# A minibinder meets a polyisoprenoid-binding protein

The starting design is an 88-residue minibinder with four strands and a helix, and it finds no reliable seat on its target, a polyisoprenoid-binding protein from a Candidatus Rokubacteria bacterium. However plausible they look, the structures and binding effects described here are all computed, not measured.

Target sequence: MNAAPPRRAGAARADVTRMAPHGDTLVPASHPQEDTVTTTDRALQTWTIDPVHSSLEFSLEYMGISTFRTGFRAVEGSLTFDAARPEQSAVTASIPVGSVDVTNDRLMGRLMDPDLLGGKDHPTITFQSTQVEVADATRWKVTGDLTINGVTRPVVLDTHYLGQAKSPFSGKTAAGFRAETAIDRAAFGVTWNAAMDTGGAYLGERVHISLMMMAVRQD

Starting design: MEEHEVEIVGIPMPDGRVIVKVFLDGKQIRSVLYDPRGRPLRRPDRKVDISDELRRRIERHVREWVRRYLREGPIPPITVRITAPPPR

Structure prediction before any mutation:
């Protein structure tokens, strides 16, 4: 059986290889001064979130005496990312609400209700970045629009860039990120709660979110 | 007269929308999501303290960039050098 490797014809994107601006700062006298437009040497690269090697977890106080902690089993999304220019990056992600990692069928059904995650009318949690601010080489603030239960609010992800590696098995380059944030449930219409006899609330308002993300570069 | 460097960066999304970021002298001044027909899905965020002339020329370059993107698909970032009077 002759299993010839597939030919890797280079994609014909070669016309984006211009290096430095061609800008000749001298404009002939017969031309009025106009804006000078140059194209950069490289397009920003697209990366795909790897759902197998990514995790999204959240937690909140439960009855004042415990922490309820779970996550979502599915995430998909993409980012345009270049470690040399992280401020030009963006990420978009989608999380099916029904992928919430609970084993109790009543809790799963309850979480889909409109006063919780609203998964029947709004089956997808989404995030779309709007700004990336660089504190240093590995610490970034990623601001974006988070949509839960049909409600959109800006959030800031405190992000740590972990680096890049090339898989010895696939030959693909992956990048790793850790991020954390917190939100208030009421801001997203996730308002269900109950009063405890002791005067406290059954569920905490503050939801802590922890992300471990891997993304694979799309050549 | 002041010389400015404007960068326009397009970030395609899987569903055919595009985020267009604009940097003025290295600082992000705009991030707008466009639908697949090239319409902005929300208004630009905040005024930047720049002259009306500079603002209008930036806006023209963004519109032209978006039209080109719609015709050709993903295109590389561009840099635009603009010389304009300072704000009053």
């Amino acid at each position: 059986m002759n299993a010839a490797p597939p030919r890797r014809a280079g994609a014909a994107r070669a016309d984006v290889t211009r290096m430095a601006p061609h800008g000749d700062t001298l404009v002939p006298a017969s031309h009025p001064q106009e804006d000078t437009v140059t194209t950069t040497d490289r397009a920003l690269q697209t990366w795909t979130i790897d759902p197998v090697h990514s995790s999204l977890e959240f937690s909140l106080e439960y009855m004042g005496i415990s922490t309820f902690r779970t996550g979502f089993r599915a995430v998909e999304g993409s980012l345009t990312f270049d470690a040399a220019r992280p401020e030009q990056s963006a990420v978009t992600a989608s999380i099916p609400v029904g992928s919430v990692d609970v084993t109790n069928d009543r809790l799963m059904g309850r979480l889909m209700d409109p006063d919780l995650l609203g998964g029947k009318d709004h089956p997808t949690i989404t995030f779309q970045s709007t700004q990336v601010e660089v504190a240093d080489a590995t610490r970034w603030k990623v601001t974006g629009d988070l949509t839960i239960n049909g409600v959109t609010r800006p959030v800031v992800l405190d992000t740590h860039y972990l680096g890049q590696a090339k898989s010895p098995f696939s030959g693909k380059t992956a990048a790793g990120f850790r991020a954390e944030t917190a939100i208030d449930r009421a801001a997203f219409g996730v308002t269900w709660n109950a009063a405890m006899d002791t005067g406290g609330a059954y569920l905490g308002e503050r939801v802590h979110i922890s992300l471990m993300m891997m993304a694979v570069r799309q050549d | 007269m002041e010389e400015h460097e404007v960068e326009i960066v397009g970030i395609p999304m899987p569903d055919g929308r595009v985020i267009v970021k604009v940097f003025l002298d290295g600082k992000q001044i705009r991030s707008v999501l466009y639908d697949p027909r090239g319409r902005p899905l929300r208004r630009p965020d905040r005024k930047v303290d720049i002259s009306d002339e500079l603002r209008r020329r930036i806006e023209r370059h963004v519109r032209e960039w978006v039209r080109r993107y719609l015709r050709e698909g993903p295109i590389p970032p561009i840099t635009v050098r603009i010389t304009a009077p300072p704000p009053r």

Each design is made from the running best and compared with it. Residues belong to the binder unless marked as the target's.

## Design 1: P77N

For this binder, P77N is predicted to be roughly binding-neutral. The new asparagine, in strand 4, makes a backbone hydrogen bond with target T40, but the starting design offers no dependable contacts for comparison. The change is not kept.

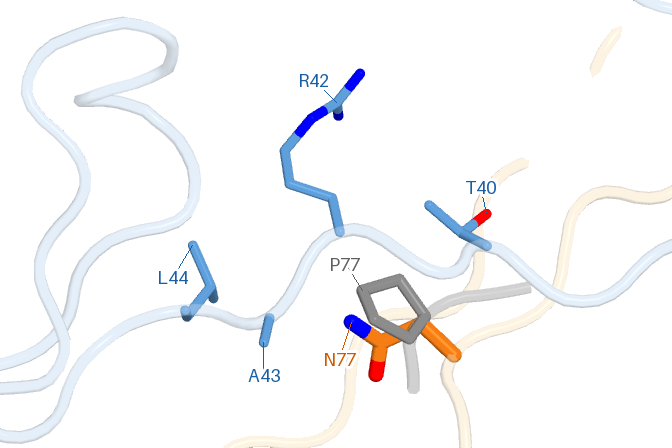
P77N near target T40, R42, A43 and L44, with the old side chain gray, the new one orange and target residues blue. Throughout, dashed lines are the polar contacts of just the one model drawn; only those that persist from model to model count as bonds in the text.

## Design 2: W65Y and P74N

The W65Y and P74N substitutions together enhance predicted affinity. Neither Y65, in the helix, nor N74, in a loop, touches the target consistently, so their contacts leave the gain unexplained. This becomes the running best.

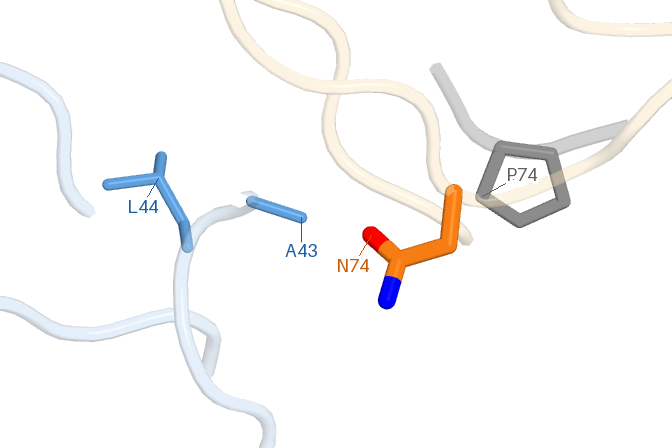
P74N near target A43 and L44.

## Design 3: K21F and R57S

With K21F and R57S present, the binder's modelled hold loosens sharply, and no reliable pose remains. Before the changes, K21 in strand 2 hydrogen-bonds to the backbone of target E87 and S89, while helix residue R57 forms a salt bridge with target D35. Phenylalanine's ring cannot donate such bonds, and serine is short and uncharged, so either loss could be responsible. Both changes are dropped.

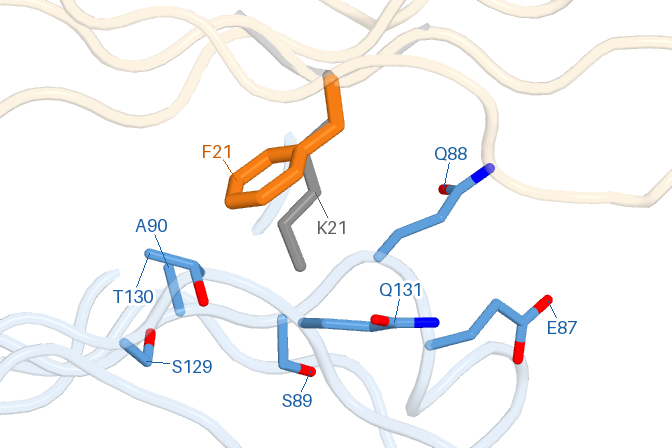
K21F, overlaid on the earlier pose, near target E87, Q88 and S89.

## Design 4: I75N and P77D

The I75N and P77D variant's computed grip is far looser than before, and its placement becomes uncertain. Loop residue I75 has no lasting contact to lose, whereas P77 bonds backbone to backbone with target T40. A buried charge or a reshaped loop might disturb that pairing, but the causes cannot be separated. The running best stands.

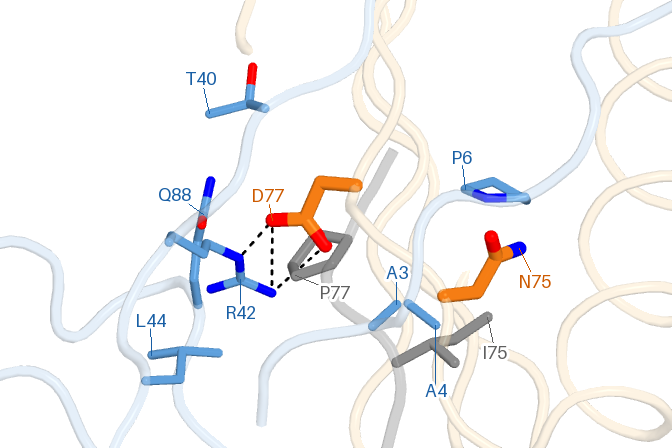
I75N and P77D near target T40, R42, L44 and Q88.

## Design 5: I19Q and Y69F

Given I19Q and Y69F, the binder is expected to bind better. In strand 2, I19 only grazes target A90 and Q128, while Q19 hydrogen-bonds to target Q128 and the backbone of target S129. Helix position 69 makes no stable contact in either form. Elsewhere, S31 settles against target T130 and N74 bonds to the backbone of target L44, though E7 loses its bond to target Q88.

An amide plausibly suits this polar patch better than a hydrocarbon, although Y69F may contribute. Both changes are carried forward.

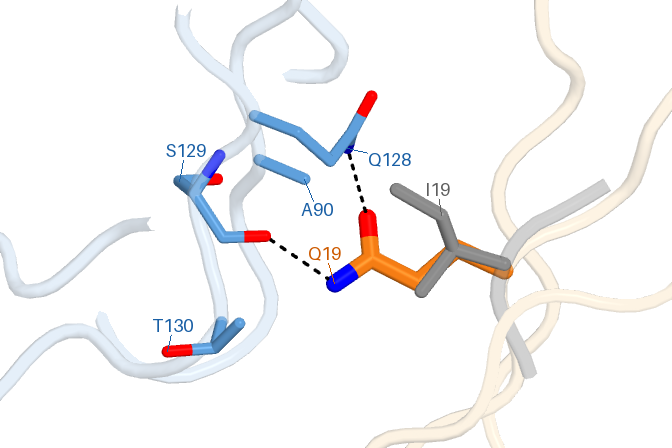
I19Q near target A90, Q128, S129 and T130.

## Design 6: R43Y and I82W

In the models, R43Y with I82W appears to compromise binding. Loop position 43 has no persistent contact before or after, and position 82, in strand 4, rests on target D35 either way. The contacts give no clear reason for the decline, and neither change is kept.

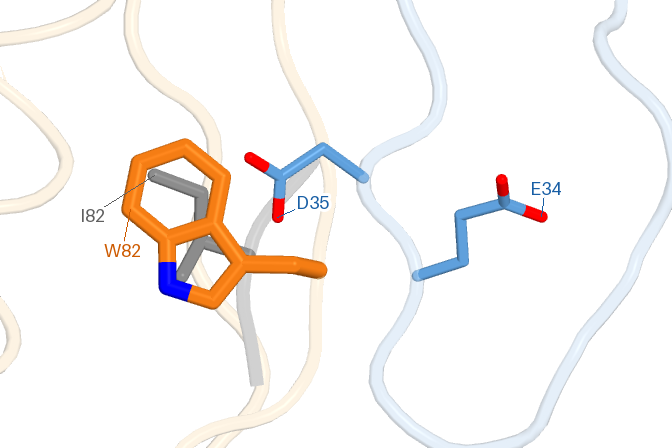
I82W near target E34 and D35.

## Design 7: V9A and Q19A

For this binder, V9A with Q19A is predicted to hinder binding severely, leaving no trustworthy pose. V9, in strand 1, lies against target Q88, and Q19 bonds to target Q128 and S129. Alanine offers less packing surface and no polar side-chain group, which may weaken both neighboring strands' attachment. The pair is discarded.

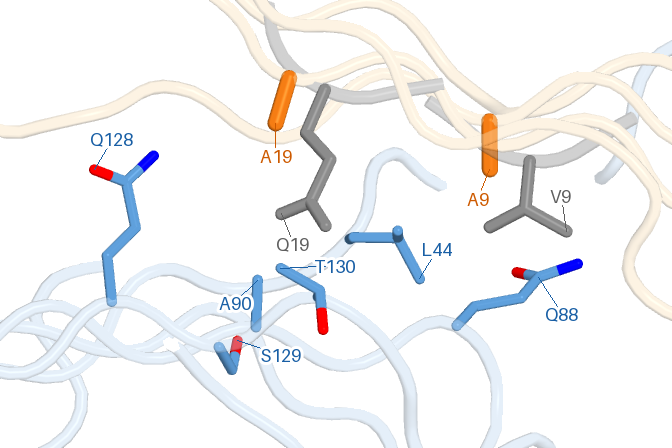
V9A and Q19A near target Q88, A90, Q128 and S129.

## Design 8: F23I and V80I

The F23I and V80I substitutions reduce predicted affinity. In strand 2, F23 lies across target E87 and Q88, which I23 merely brushes. Position 80, in strand 4, keeps its packing on target D35 and V37, and E7 regains its bond to target Q88. Losing the broad aromatic face is the likelier cause, though it is not isolated. The running best is unchanged.

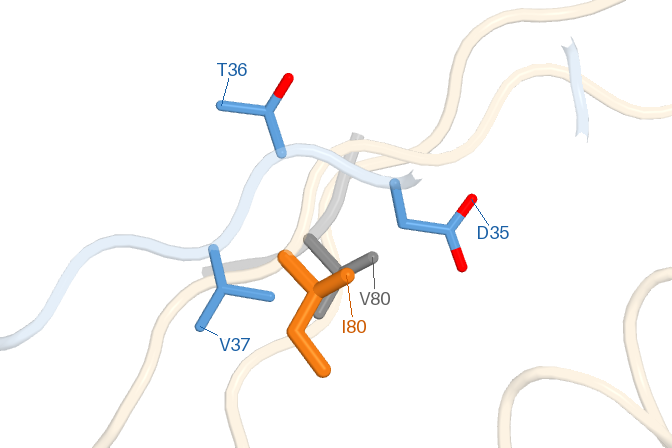
V80I near target D35, T36 and V37.

## Design 9: P76N and V80K

Provided P76N and V80K are present, the computed hold stays about the same, in a shifted pose. Loop residue P76 packs against target T39, R42 and A43; N76 instead touches target T40 and hydrogen-bonds to target D41. K80 keeps the contact with target V37 but not with target D35. Strand 1 gains contacts with target R42 and Q88, while Q19, H61 and N74 lose contacts. Gains and losses seem to cancel, and the changes are set aside.

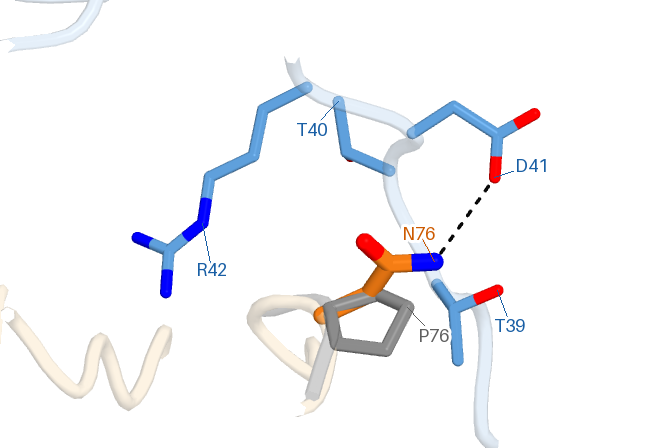
P76N near target T39, T40, D41 and R42, with the old binder overlaid on the new pose.

## Design 10: S31A and P77N

The S31A and P77N variant's predicted grip is tighter than before. In strand 3, A31 still packs on target T130 but gives up serine's hydrogen bond to that residue's backbone. N77 retains the backbone pairing with target T40 and adds hydrogen bonds to target R42 and Q88. Strand 1 also engages, with E7 and I11 meeting target Q88 and G10 bonding to target R42. Meanwhile Q19 lets go of target Q128, N74 of target L44, and P76 of target T39.

Asparagine's amide, which both donates and accepts hydrogen bonds, may tie two target loops together. P77N alone is neutral in design 1, so any benefit probably depends on S31A or the earlier changes. This is the new running best.

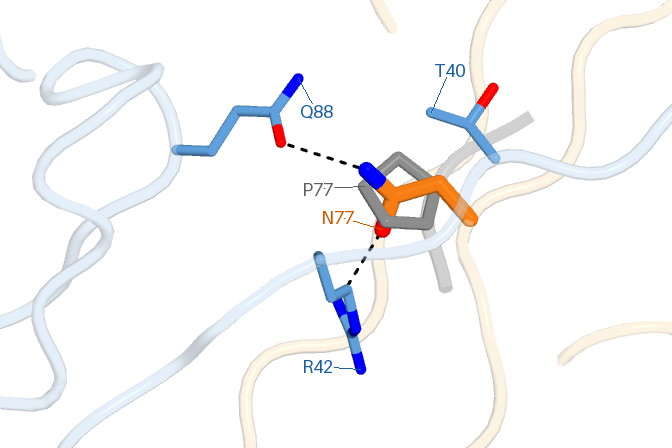
P77N near target T40, R42 and Q88.

## Design 11: P44Y

If the binder is given P44Y, it is expected to bind much as before. Neither residue at this loop position contacts the target steadily. R17 and P76 pick up contacts while P12, M13 and A31 lose some, with no evident net benefit. Proline stays.

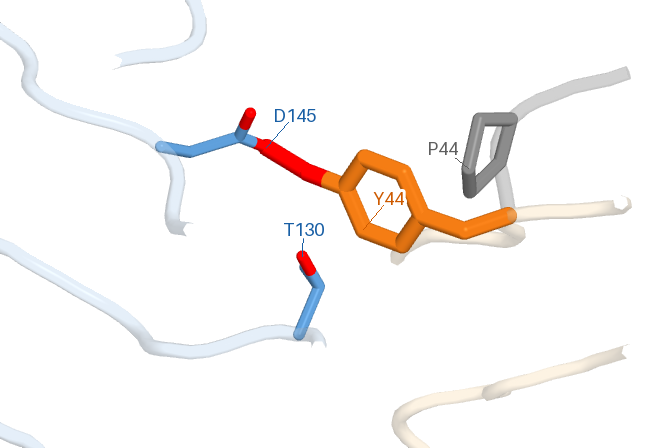
P44Y near target T130 and D145.

## Design 12: P12E and K21G

By the calculations, P12E with K21G appears to compromise binding heavily, and no dependable pose survives. P12, in strand 1, packs on target L44 and T80 and bonds through its backbone to the latter. Glutamate puts a charge into that partly nonpolar contact, while glycine removes K21's reach to the backbone of target E87 and S89. Either could explain the result, and both are dropped.

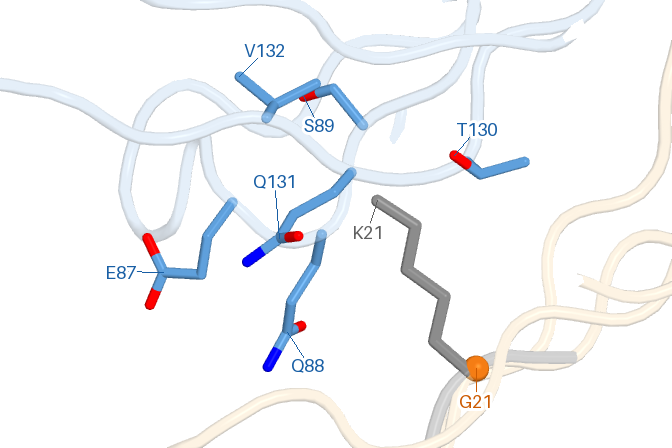
K21G, overlaid on the earlier pose, near target E87, Q88 and S89.

## Design 13: D15Q

For this binder, D15Q is predicted to help binding. This loop position makes no sustained contact as either residue, and the new packing lies elsewhere, between N77 and target R42. Removing a negative charge may act indirectly, but the contacts do not show how. The change joins the running best.

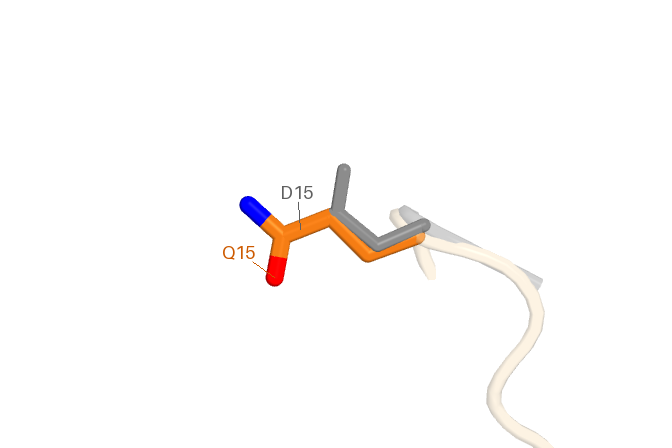
D15Q, with no target residue close enough to draw.

## Design 14: A31S and N77P

The A31S and N77P substitutions, which reverse design 10, greatly reduce modelled affinity. S31 trades packing on target T130 for a hydrogen bond to its backbone. P77 remains paired with target T40 but loses asparagine's contacts with target R42 and Q88. P76 regains target T39, yet G10 releases target R42, and I11 releases target Q88 and S89. This supports the value of A31 and N77 as a pair, and both stay.

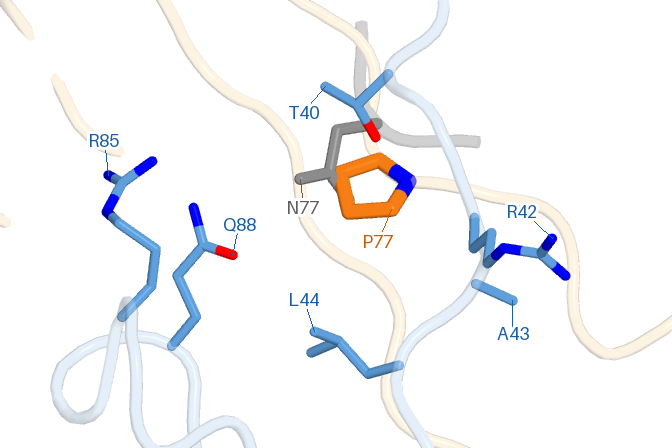
N77P near target T40, R42 and Q88.

## Design 15: E7I and K21F

With E7I and K21F present, the predicted hold loosens greatly, and the binder sits differently. E7, in strand 1, forms a salt bridge with target R85 and a hydrogen bond with target Q88; I7 instead rests on target T40. F21 leaves the target's E87–S89 loop for target T80, A90, V91 and T92. Nonpolar packing apparently cannot replace the directional bonds, and the variant is discarded.

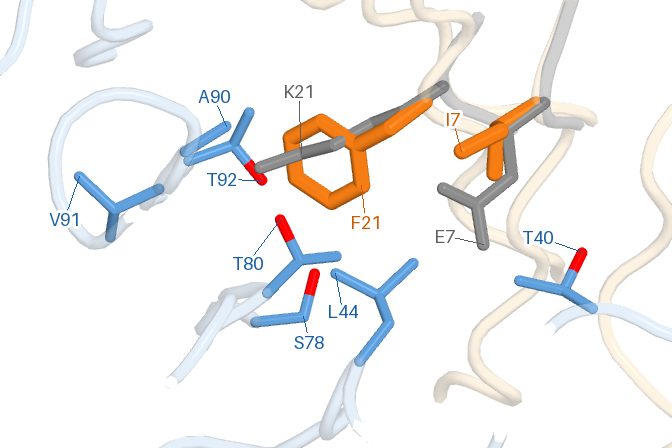
E7I and K21F near target T40, T80, A90, V91 and T92, with the old binder overlaid on the new pose.

## Design 16: I11V and Q19R

The I11V and Q19R variant's computed grip is much looser, with no settled placement. I11, in strand 1, nestles among target T80, Q88, S89 and A90, and Q19 bonds to the backbone of target S129. Valine may underfill the first site, or the longer, charged arginine may fit the second poorly. Neither is adopted.

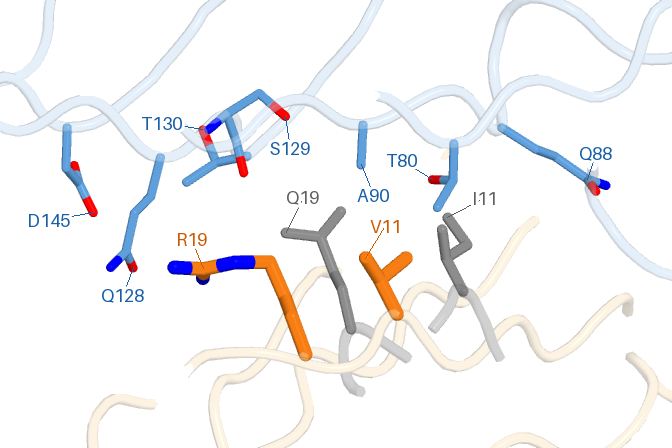
I11V and Q19R near target T80, Q88, A90, Q128 and S129.

## Design 17: E7H and R57L

Given E7H and R57L, the binder is expected to bind far worse, and it finds no reliable pose. E7 pairs with target R85, and R57 with target D35. Histidine and leucine lack the matching charges, so the loss of these salt bridges is a reasonable explanation, though their shares are unknown. The running best stands.

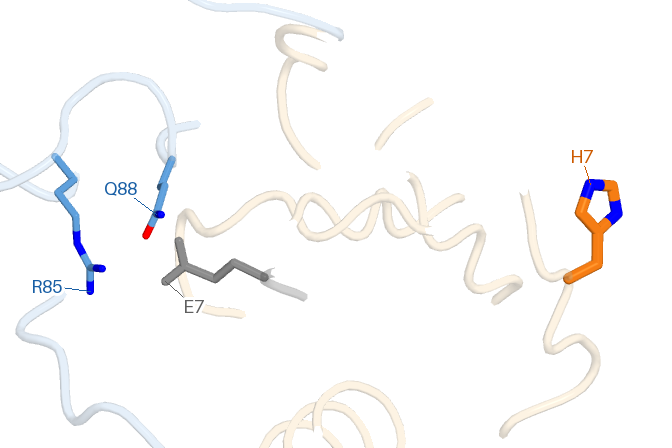
E7H, overlaid on the earlier pose, near target R85 and Q88.

## Design 18: P14S and R42M

In the models, P14S with R42M appears to weaken binding. P14, in strand 1, packs on target T92, whereas S14 only skims target S78 and T92. The binder's loop residue R42 forms a salt bridge with target D145 and leans on target T152; M42 touches target Q128 and D145 but cannot pair charges. A new contact between M13 and target V91 seems too little compensation, and both changes are dropped.

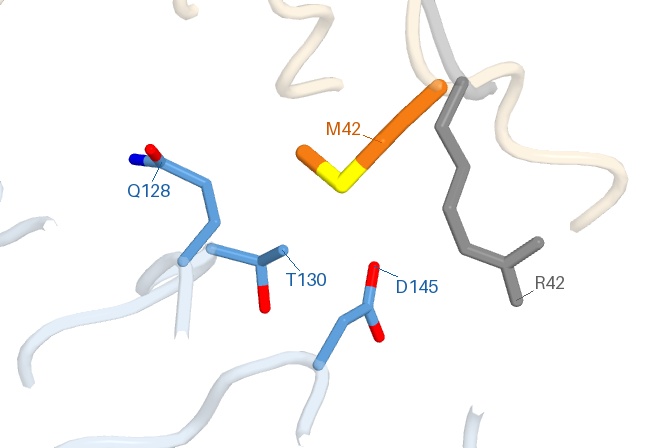
R42M near target Q128, T130 and D145, with the old binder overlaid on the new pose.

## The final design

The overall best is design 13, which carries D15Q, I19Q, S31A, W65Y, Y69F, P74N and P77N. It is predicted to bind far better than the start, with a confidently modelled interface.

Final sequence: MEEHEVEIVGIPMPQGRVQVKVFLDGKQIRAVLYDPRGRPLRRPDRKVDISDELRRRIERHVREYVRRFLREGNIPNITVRITAPPPR

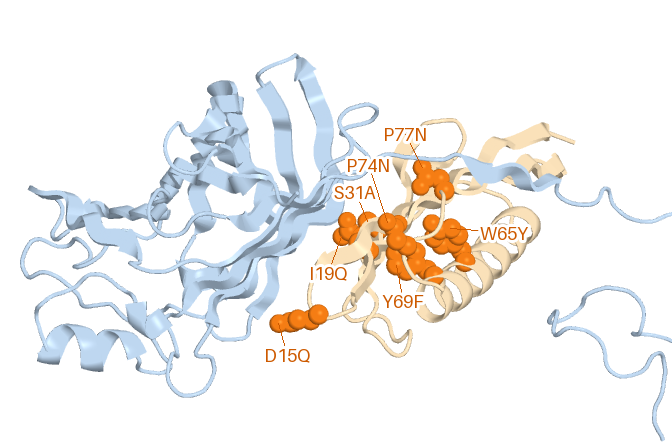
The whole final complex, with the target pale blue, the binder pale orange and side chains that differ from the start as orange spheres.

## What this target wants

The predictions favor a binder that pairs strand to strand, with positions 77, 79 and 81 bonding to the backbone of target T40, T38 and T36. They favor complementary charges: an acid at 7 for target R85, and arginines at 57 and 60 for target D35 and at 42 for target D145. Hydrogen-bonding side chains suit the polar patches, with lysine at 21 for target E87 and S89, glutamine at 19 for target S129, and asparagine at 77, alongside alanine at 31, for target R42 and Q88.

The favored packing comes from V9, I11, P12, P14 and F23, spread over target L44, T80, E87–A90 and T92. A neutral glutamine is preferred to aspartate at 15, despite making no steady contact.

Because most changes come in pairs, individual roles remain inferences. Even so, the predictions argue against shrinking the packing residues, removing salt-bridge charges, or replacing K21 with a side chain that cannot hydrogen-bond.